# Reshaping a nanobody against thioredoxin

The starting design is a nanobody modelled against a loop-rich, largely acidic surface of thioredoxin from Pseudomonadota. All structures and binding effects here are computed, not measured.

Target sequence: MSTLLPLKTLLSHPRLADGPLVVVALCAEWCGTCREFQPLLERIAAAHPDMLTAWADIEDDAEIVGDIDLDSFPTLAIFRHGEALHFGPTLPLEAVLTRLIERISLDGGTTQPIPAEVAALGRWLAG

Starting design: DVQLVESGGGLVQAGGSLRLSCAASGFTISDVYMYWGRQAPGKGREWVSGIKRRTGTPAYASSVKGRFTISRDNAKNTLYLQMNNLKPEDTALYYCARREQKGPNEFKRYWGQGTQVTVSS

Structure prediction before any mutation:
């Protein structure tokens, strides 16, 4: 069963070495839109068992993501093999999320320019 | 106007100590999440330590845990970072920061100019 993972547990996930698409949601506890977004992302994770999906709280996971420069929540960072394919805010709508994920899966997204702190998250994922 | 002014940096020998201060104006520091970050030459920004707004619960990067202590003085509206047993690897520009919610899902990060810490071997 594919689930929404806490970011801190992602490195120990047995399928990470398979090179799956890795979707990281960046949010904060105080953000009401994020609370609405979380169950949508859970449904998408369940529908895409080939990818890994993680939830990061900008405060609780600050050692990993705390200096990533963000303008809004929710924000997605999407990786494969430790390389960033997408970084940006997203609307909390299931259809929007599904189309984004499918496009990146097919096209590989755009990795440049990527903020240094987002690239560092990719390196963290690659170990 | 939100303003953050760091002070207390300087040159110190390895094993030494420094105390950084971040004087805040334009908001009450206990109402928001406050943190220290640093940027070493040629590297991206690194989160160092943060303090939860209402509880005052501290958290630390693994590289500084046990050596650094974050605290705040709500009466002076000031955030502190006590840095002990400093190492050359701690050399960096240290800055304090906060995030302010601008709308239901929008925020802006505020940070100061920083204060330089240089640890010589």
């Amino acid at each position: 069963m594919s689930t929404l993972l806490p970011l801190k547990t992602l490195l120990s996930h047995p399928r990470l070495a398979d090179g799956p698409l890795v979707v990281v949601a960046l949010c904060a506890e105080w953000c009401g839109t994020c609370r609405e977004f979380q169950p949508l992302l859970e449904r998408i994770a369940a529908a895409h068992p080939d990818m890994l999906t993680a939830w990061a709280d900008i405060e609780d996971d600050a050692e990993i993501v705390g200096d990533i420069d963000l303008d809004s929540f929710p924000t997605l960072a999407i990786f494969r093999h430790g390389e960033a394919l997408h970084f940006g805010p997203t609307l909390p709508l299931e259809a929007v999320l599904t189309r984004l994920i499918e496009r990146i899966s097919l096209d590989g997204g755009t990795t440049q320019p990527i903020p240094a702190e987002v690239a560092a998250l990719g390196r963290w994922l690659a170990g | 106007d939100v303003q953050l002014v760091e002070s207390g940096g300087g040159l110190v020998q390895a094993g030494g100590s420094l105390r950084l201060s971040c004087a805040a104006s334009g908001f009450t520091i206990s109402d928001v999440y406050m943190y220290w970050g640093r940027q070493a030459p040629g590297k991206g920004r690194e989160w160092v330590s943060g303090i939860k707004r209402r509880t005052g619960t501290p958290a630390y990067a693994s590289s500084v845990k046990g050596r650094f202590t974050i605290s705040r003085d709500n009466a002076k509206n000031t955030l502190y970072l006590q840095m002990n047993n400093l190492k050359p690897e701690d050399t960096a520009l240290y800055y304090c920061a906060r995030r302010e919610q601008k709308g239901p899902n929008e925020f802006k990060r505020y940070w100061g100019q920083g204060t330089q810490v240089t640890v010589s071997s």

Numbering is sequential along each chain. In the binder's CDR3, Asn105 and Phe107 pair their backbones with target Phe73 and Asp71, Arg99 hydrogen-bonds to the target's Ile68 backbone, and Arg109 forms salt bridges with target Asp67 and Asp69. Tyr33 in CDR1 rests on target Glu59, and Lys52 in CDR2 pairs with target Asp60. The framework joins in, with Trp47 lying against target Ala62 and Glu63.

Each trial makes one replacement in the current lead, initially this design.

## Arg109Phe

Q: What happens when phenylalanine replaces this CDR3 arginine?

A: Arg109Phe scores far below the current lead. Arginine forms salt bridges with target Asp67 and Asp69 and hydrogen-bonds to the Asp67 backbone. A neutral ring can do neither, which may be why the variant has no reliable pose.

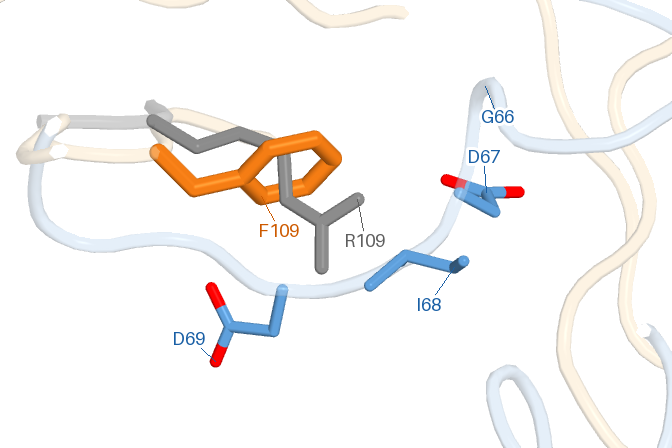
Arg109Phe laid onto the earlier pose, with the old side chain gray, the new one orange, and target residues including Asp67 and Asp69 blue. Here and below, any dashes link polar atoms that lie close in one sampled model; some don't hold up in repeat predictions, and the text doesn't count them.

## Asn105Tyr

Q: How does tyrosine fare at CDR3 position 105?

A: Asn105Tyr is predicted to be harmless but no better, and is not kept. The backbone pairing with target Phe73 and contact with Thr33 survive. Asparagine's side-chain hydrogen bond to the Phe73 backbone gives way to contact with target Pro92, apparently an even trade.

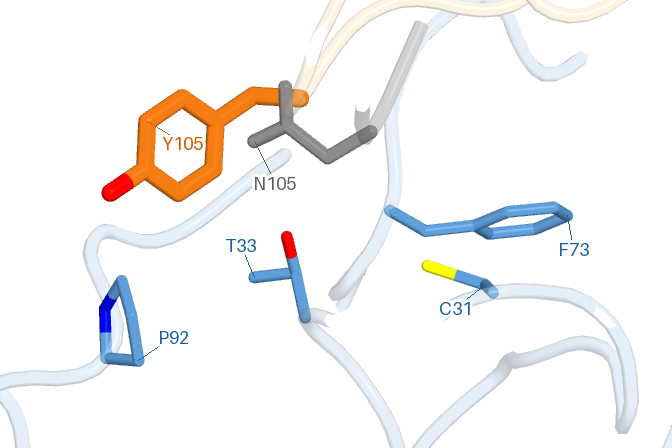
Asn105Tyr beside target Thr33, Phe73 and Pro92.

## Tyr33Lys

Q: What does lysine do at this CDR1 position?

A: With Tyr33Lys, the nanobody is expected to be a far weaker binder. Tyrosine lies against target Glu59, whereas the variant cannot be placed with confidence. A nearby acid does not seem enough to make positive charge a substitute for the ring.

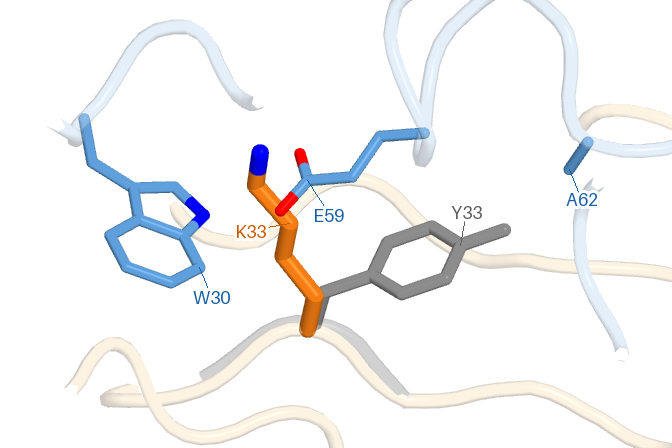
Tyr33Lys laid onto the earlier pose, near target Trp30, Glu59 and Ala62.

## Arg109Ile

Q: How does branched isoleucine compare with arginine at binder position 109?

A: The modelled interface deteriorates sharply with Arg109Ile, and no dependable pose emerges. Isoleucine offers only hydrocarbon to target Asp67 and Asp69, so the lost salt bridges are again the likely cause.

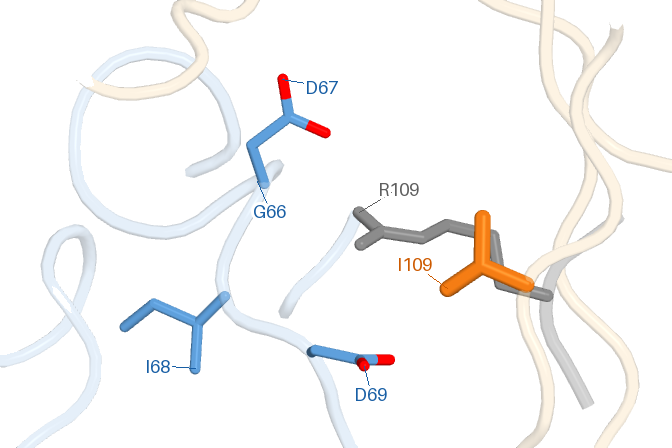
Arg109Ile overlaid on the earlier pose, by target Asp67, Ile68 and Asp69.

## Arg109Tyr

Q: What about tyrosine at the same position?

A: Arg109Tyr is predicted to be very harmful, leaving the binder's placement uncertain. Its hydroxyl can donate a hydrogen bond, but that probably cannot replace arginine's attraction to the target's aspartates. The starting design remains the current lead.

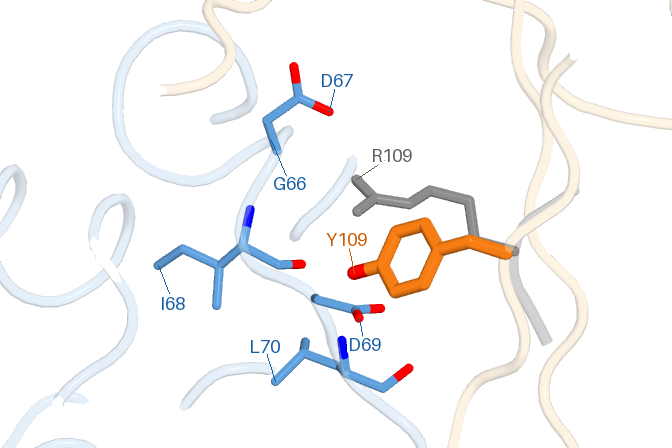
Arg109Tyr overlaid on the earlier pose, along target Gly66 to Leu70.

## Asn105Met

Q: What follows from putting methionine at binder position 105?

A: The modelled interface improves, and Asn105Met enters the current lead. Methionine gives up asparagine's side-chain hydrogen bond but retains the backbone pairing and the contact with target Thr33. It also settles against target Phe73, Pro74 and Leu91, a hydrophobic patch that plausibly suits a flexible, nonpolar chain.

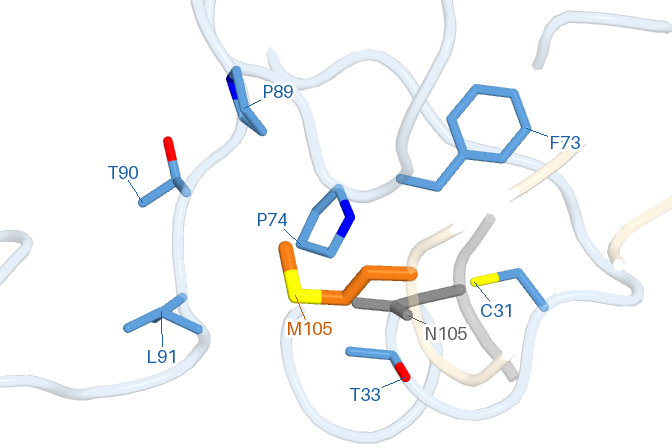
Asn105Met among target Thr33, Phe73, Pro74 and Leu91.

## Gln101Trp

Q: How does CDR3 respond to tryptophan at position 101?

A: Gln101Trp scores far below the current lead. Glutamine leans on target Trp30, while the variant lacks a trustworthy pose. The bulky indole may not fit, though no contacts are available to confirm this.

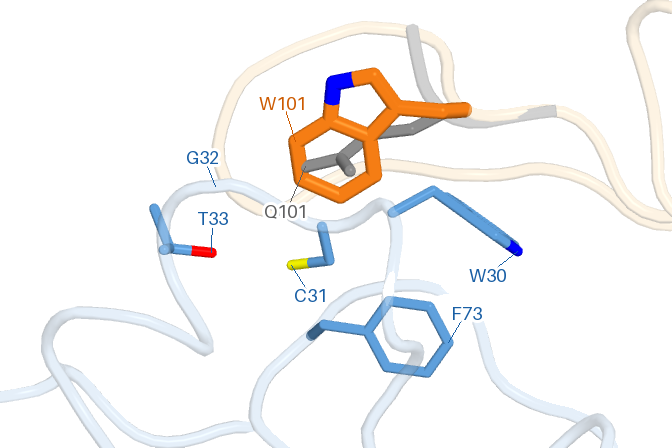
Gln101Trp near target Trp30, Cys31 and Phe73.

## Lys52Ser

Q: What is the effect of serine at this CDR2 position?

A: Lys52Ser is expected to give a weaker binder. The salt bridge to target Asp60 is exchanged for a hydrogen bond to Glu59, and contacts around target Glu63 rearrange. A short, neutral side chain seems a poorer partner for these acids.

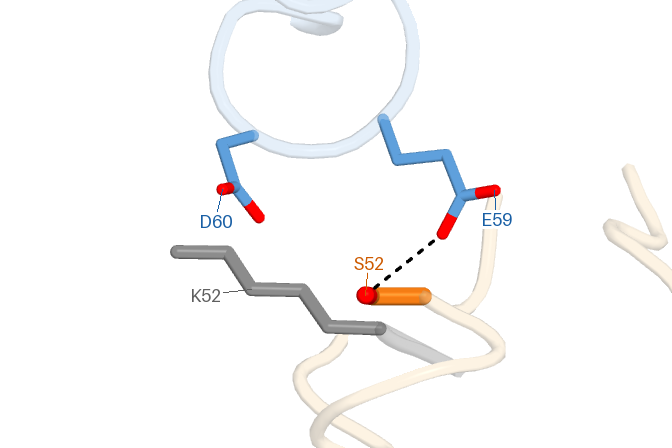
Lys52Ser beside target Glu59 and Asp60.

## Gln101Ala

Q: What if binder position 101 shrinks to alanine?

A: Gln101Ala is predicted to be harmful, and its pose is unresolved. A methyl group probably cannot reproduce glutamine's contact with target Trp30. Together with the tryptophan result, this suggests a preference for intermediate size.

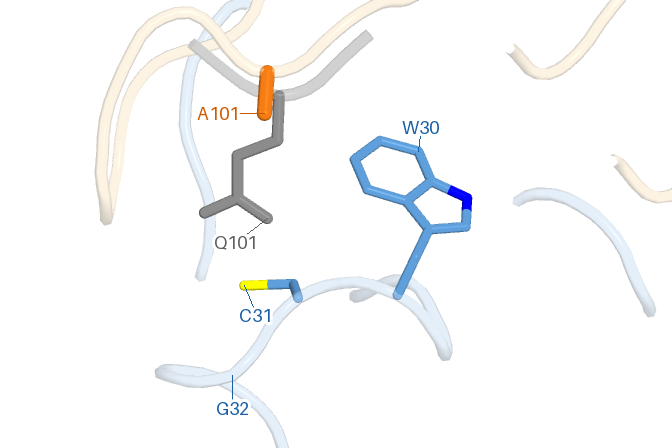
Gln101Ala near target Trp30, Cys31 and Gly32.

## Tyr33Phe

Q: What comes of removing the hydroxyl from binder Tyr33?

A: With Tyr33Phe, the modelled interface deteriorates greatly and no convincing pose remains. The contacts do not explain this: tyrosine simply rests on target Glu59, as phenylalanine could in principle.

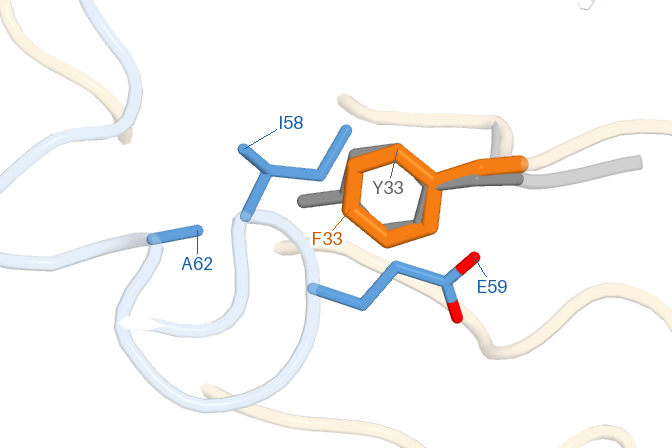
Tyr33Phe near target Ile58, Glu59 and Ala62.

## Phe107Arg

Q: How does arginine fare at CDR3 position 107?

A: Phe107Arg scores below the current lead. Phenylalanine lies along target Leu70 to Phe73, its backbone bonded to that of Asp71, but the variant's position is unclear. This partly nonpolar site may disfavor a charge despite the nearby aspartate.

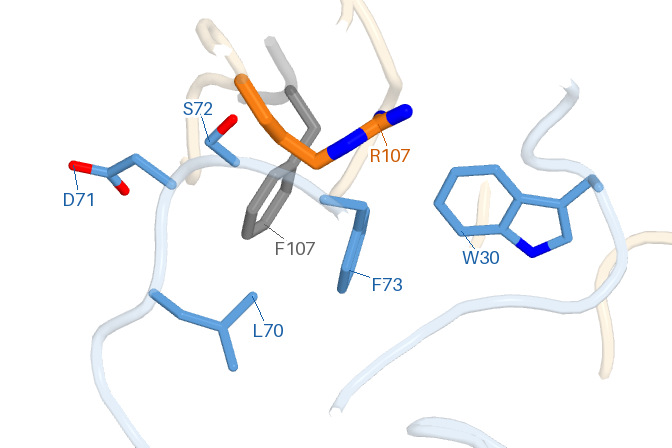
Phe107Arg with target Trp30 and Leu70 to Phe73.

## Arg109Lys

Q: What does lysine do at binder position 109?

A: Arg109Lys scores level with the current lead, so arginine stays. In that lead, arginine pairs with target Asp69; lysine forms salt bridges with Asp69 and Asp71 and hydrogen-bonds to the Leu70 backbone. Set against the neutral replacements, this points to positive charge as the important property.

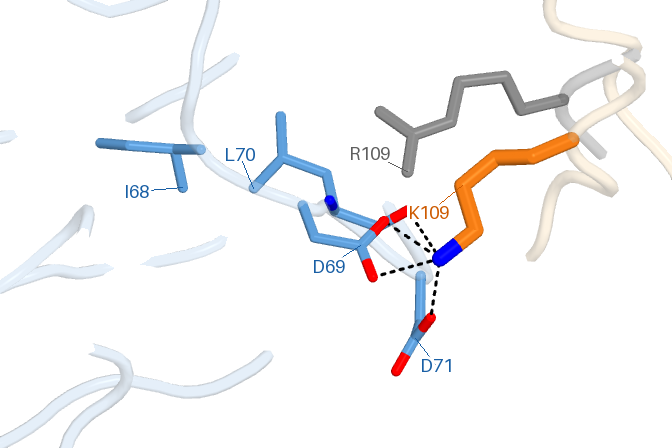
Arg109Lys beside target Asp69, Leu70 and Asp71.

## Phe107Leu

Q: How does leucine compare with the ring at binder position 107?

A: Phe107Leu is expected to make a stronger binder and is carried forward. Leucine preserves the contacts along target Leu70 to Phe73 and adds Trp30, suggesting that a compact hydrophobe fits better. Shifts elsewhere may contribute, including new salt bridges from binder Arg53 and Lys65 to target Glu29 and Glu63, respectively.

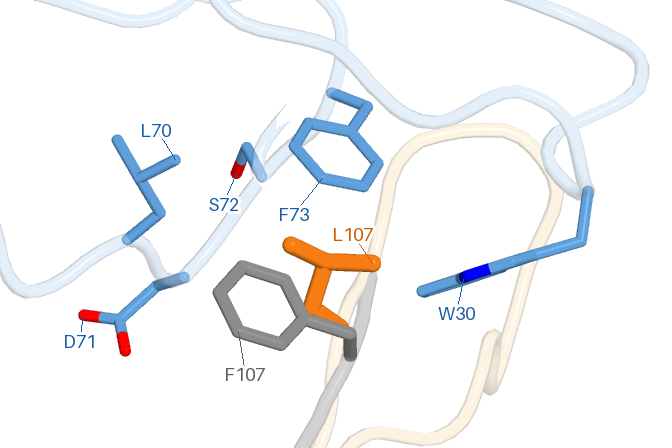
Phe107Leu among target Trp30, Leu70 and Phe73.

## Tyr33Val

Q: What happens with valine at binder position 33?

A: Tyr33Val scores far below the current lead. Valine still touches target Glu59 and adds Trp30, so local contacts do not explain the drop. The cost may be indirect: among other shifts, binder Arg99 loses its bonds to target Asp69 and Leu70 and turns to the Ile68 backbone.

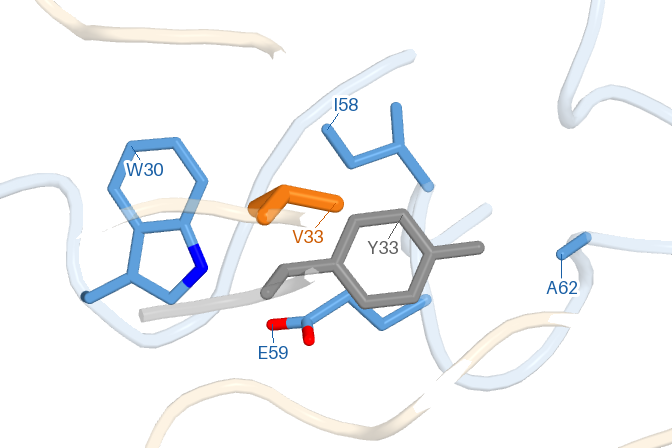
Tyr33Val near target Trp30, Ile58 and Glu59.

## Pro104Thr

Q: What does exchanging this CDR3 proline for threonine do?

A: Pro104Thr is predicted to be neutral and is not adopted. Either residue hydrogen-bonds to target Thr33 through its backbone, which may explain the tolerance. Binder Gln101 gains hydrogen bonds to target Gly32 and Thr33, while binder Arg53 loses its salt bridge.

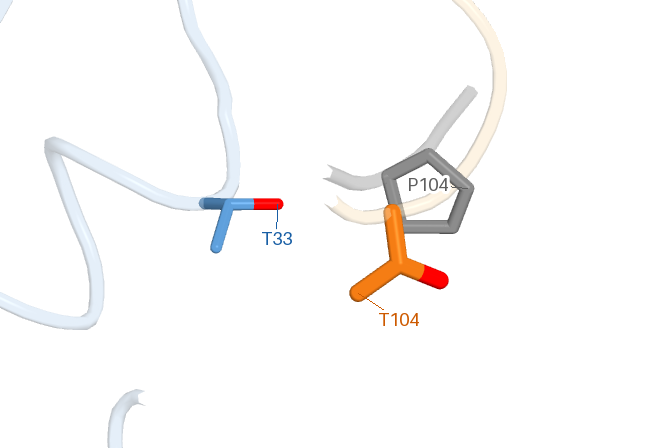
Pro104Thr beside target Thr33.

## Met105Phe

Q: How does phenylalanine compare with methionine at binder position 105?

A: Met105Phe scores about the same, and methionine stays. The ring keeps the backbone pairing with target Phe73 and still meets Pro74 and Leu91, trading side-chain contact with Phe73 for Thr33 and Pro92. The patch seems to accept different nonpolar shapes.

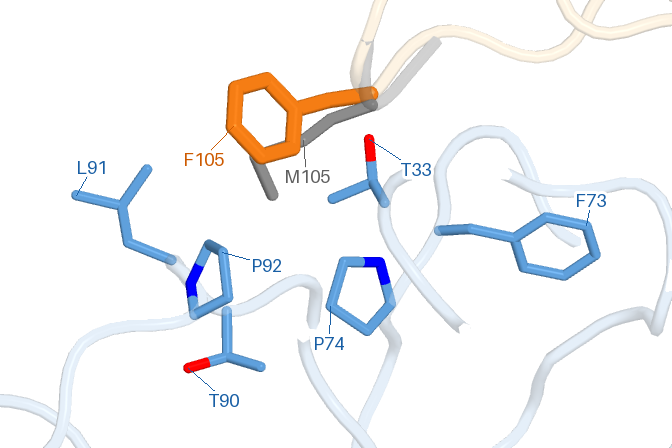
Met105Phe among target Thr33, Pro74, Leu91 and Pro92.

## Gln101Glu

Q: What if the amide at binder position 101 becomes an acid?

A: Gln101Glu is predicted to be harmless, without a gain, and is left out. Glutamate retains contact with target Trp30 and Cys31 and bonds to the Gly32 backbone, although neighboring CDR3 bonds are lost or rearranged. Size appears to matter more than charge here.

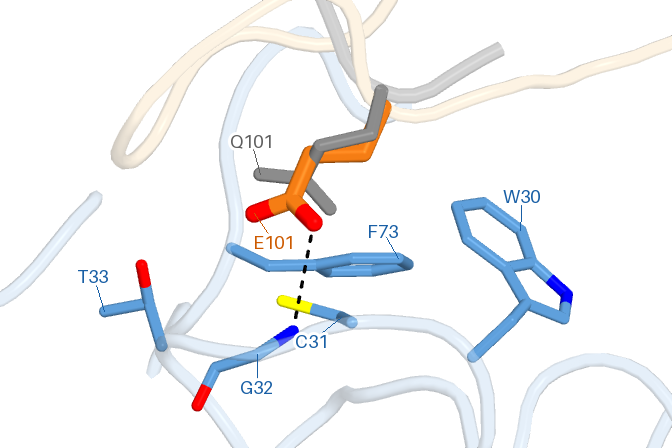
Gln101Glu beside target Trp30, Cys31 and Gly32.

## Arg99Tyr

Q: What happens when tyrosine replaces the arginine at CDR3 position 99?

A: The modelled interface improves greatly, and Arg99Tyr joins the current lead. Tyrosine gives up the salt bridge to target Asp69, keeps the Trp30 contact and the hydrogen bond to the Leu70 backbone, and newly presses against Ile58 and Leu70. Its ring probably covers this hydrophobic surface better while its hydroxyl serves the backbone.

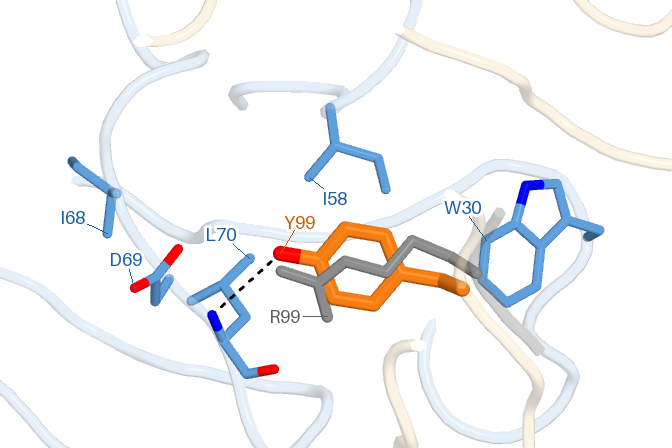
Arg99Tyr among target Trp30, Ile58, Asp69 and Leu70.

## Arg99Tyr/Asn105Met/Phe107Leu

The best design overall combines these replacements. It scores far above the start, and its interface is predicted with confidence.

Final design: DVQLVESGGGLVQAGGSLRLSCAASGFTISDVYMYWGRQAPGKGREWVSGIKRRTGTPAYASSVKGRFTISRDNAKNTLYLQMNNLKPEDTALYYCARYEQKGPMELKRYWGQGTQVTVSS

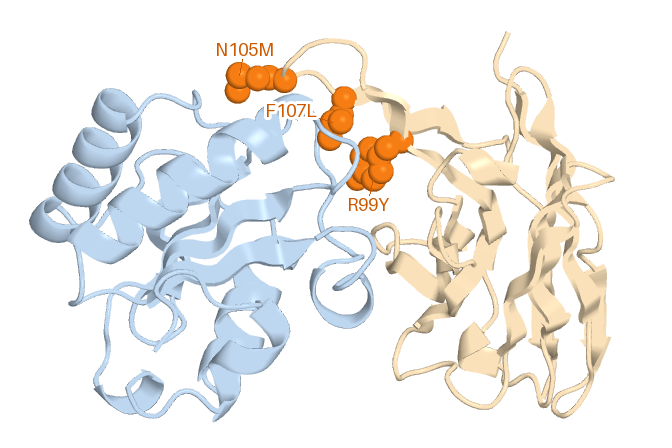
The final complex, with the target pale blue, the binder pale orange and the Arg99Tyr/Asn105Met/Phe107Leu side chains as orange spheres.

## What this target wants from a binder

The predictions favor a CDR3 that covers the target's hydrophobic patches while pairing with its backbone at Asp71 and Phe73. In the binder, that means tyrosine at 99 and leucine at 107, both against target Trp30 and Leu70, and methionine or phenylalanine at 105, against target Pro74 and Leu91.

Around this core, they favor positive charge facing the acids: arginine or lysine at binder position 109 for target Asp69 and Asp71, and lysine at 52 for target Asp60. Binder position 33 does best with tyrosine, 101 accepts glutamine or glutamate, and 104 takes proline or threonine.

They argue against removing the binder's charge at 52 or 109, placing arginine at 107, making 101 very large or very small, and replacing Tyr33, even with phenylalanine.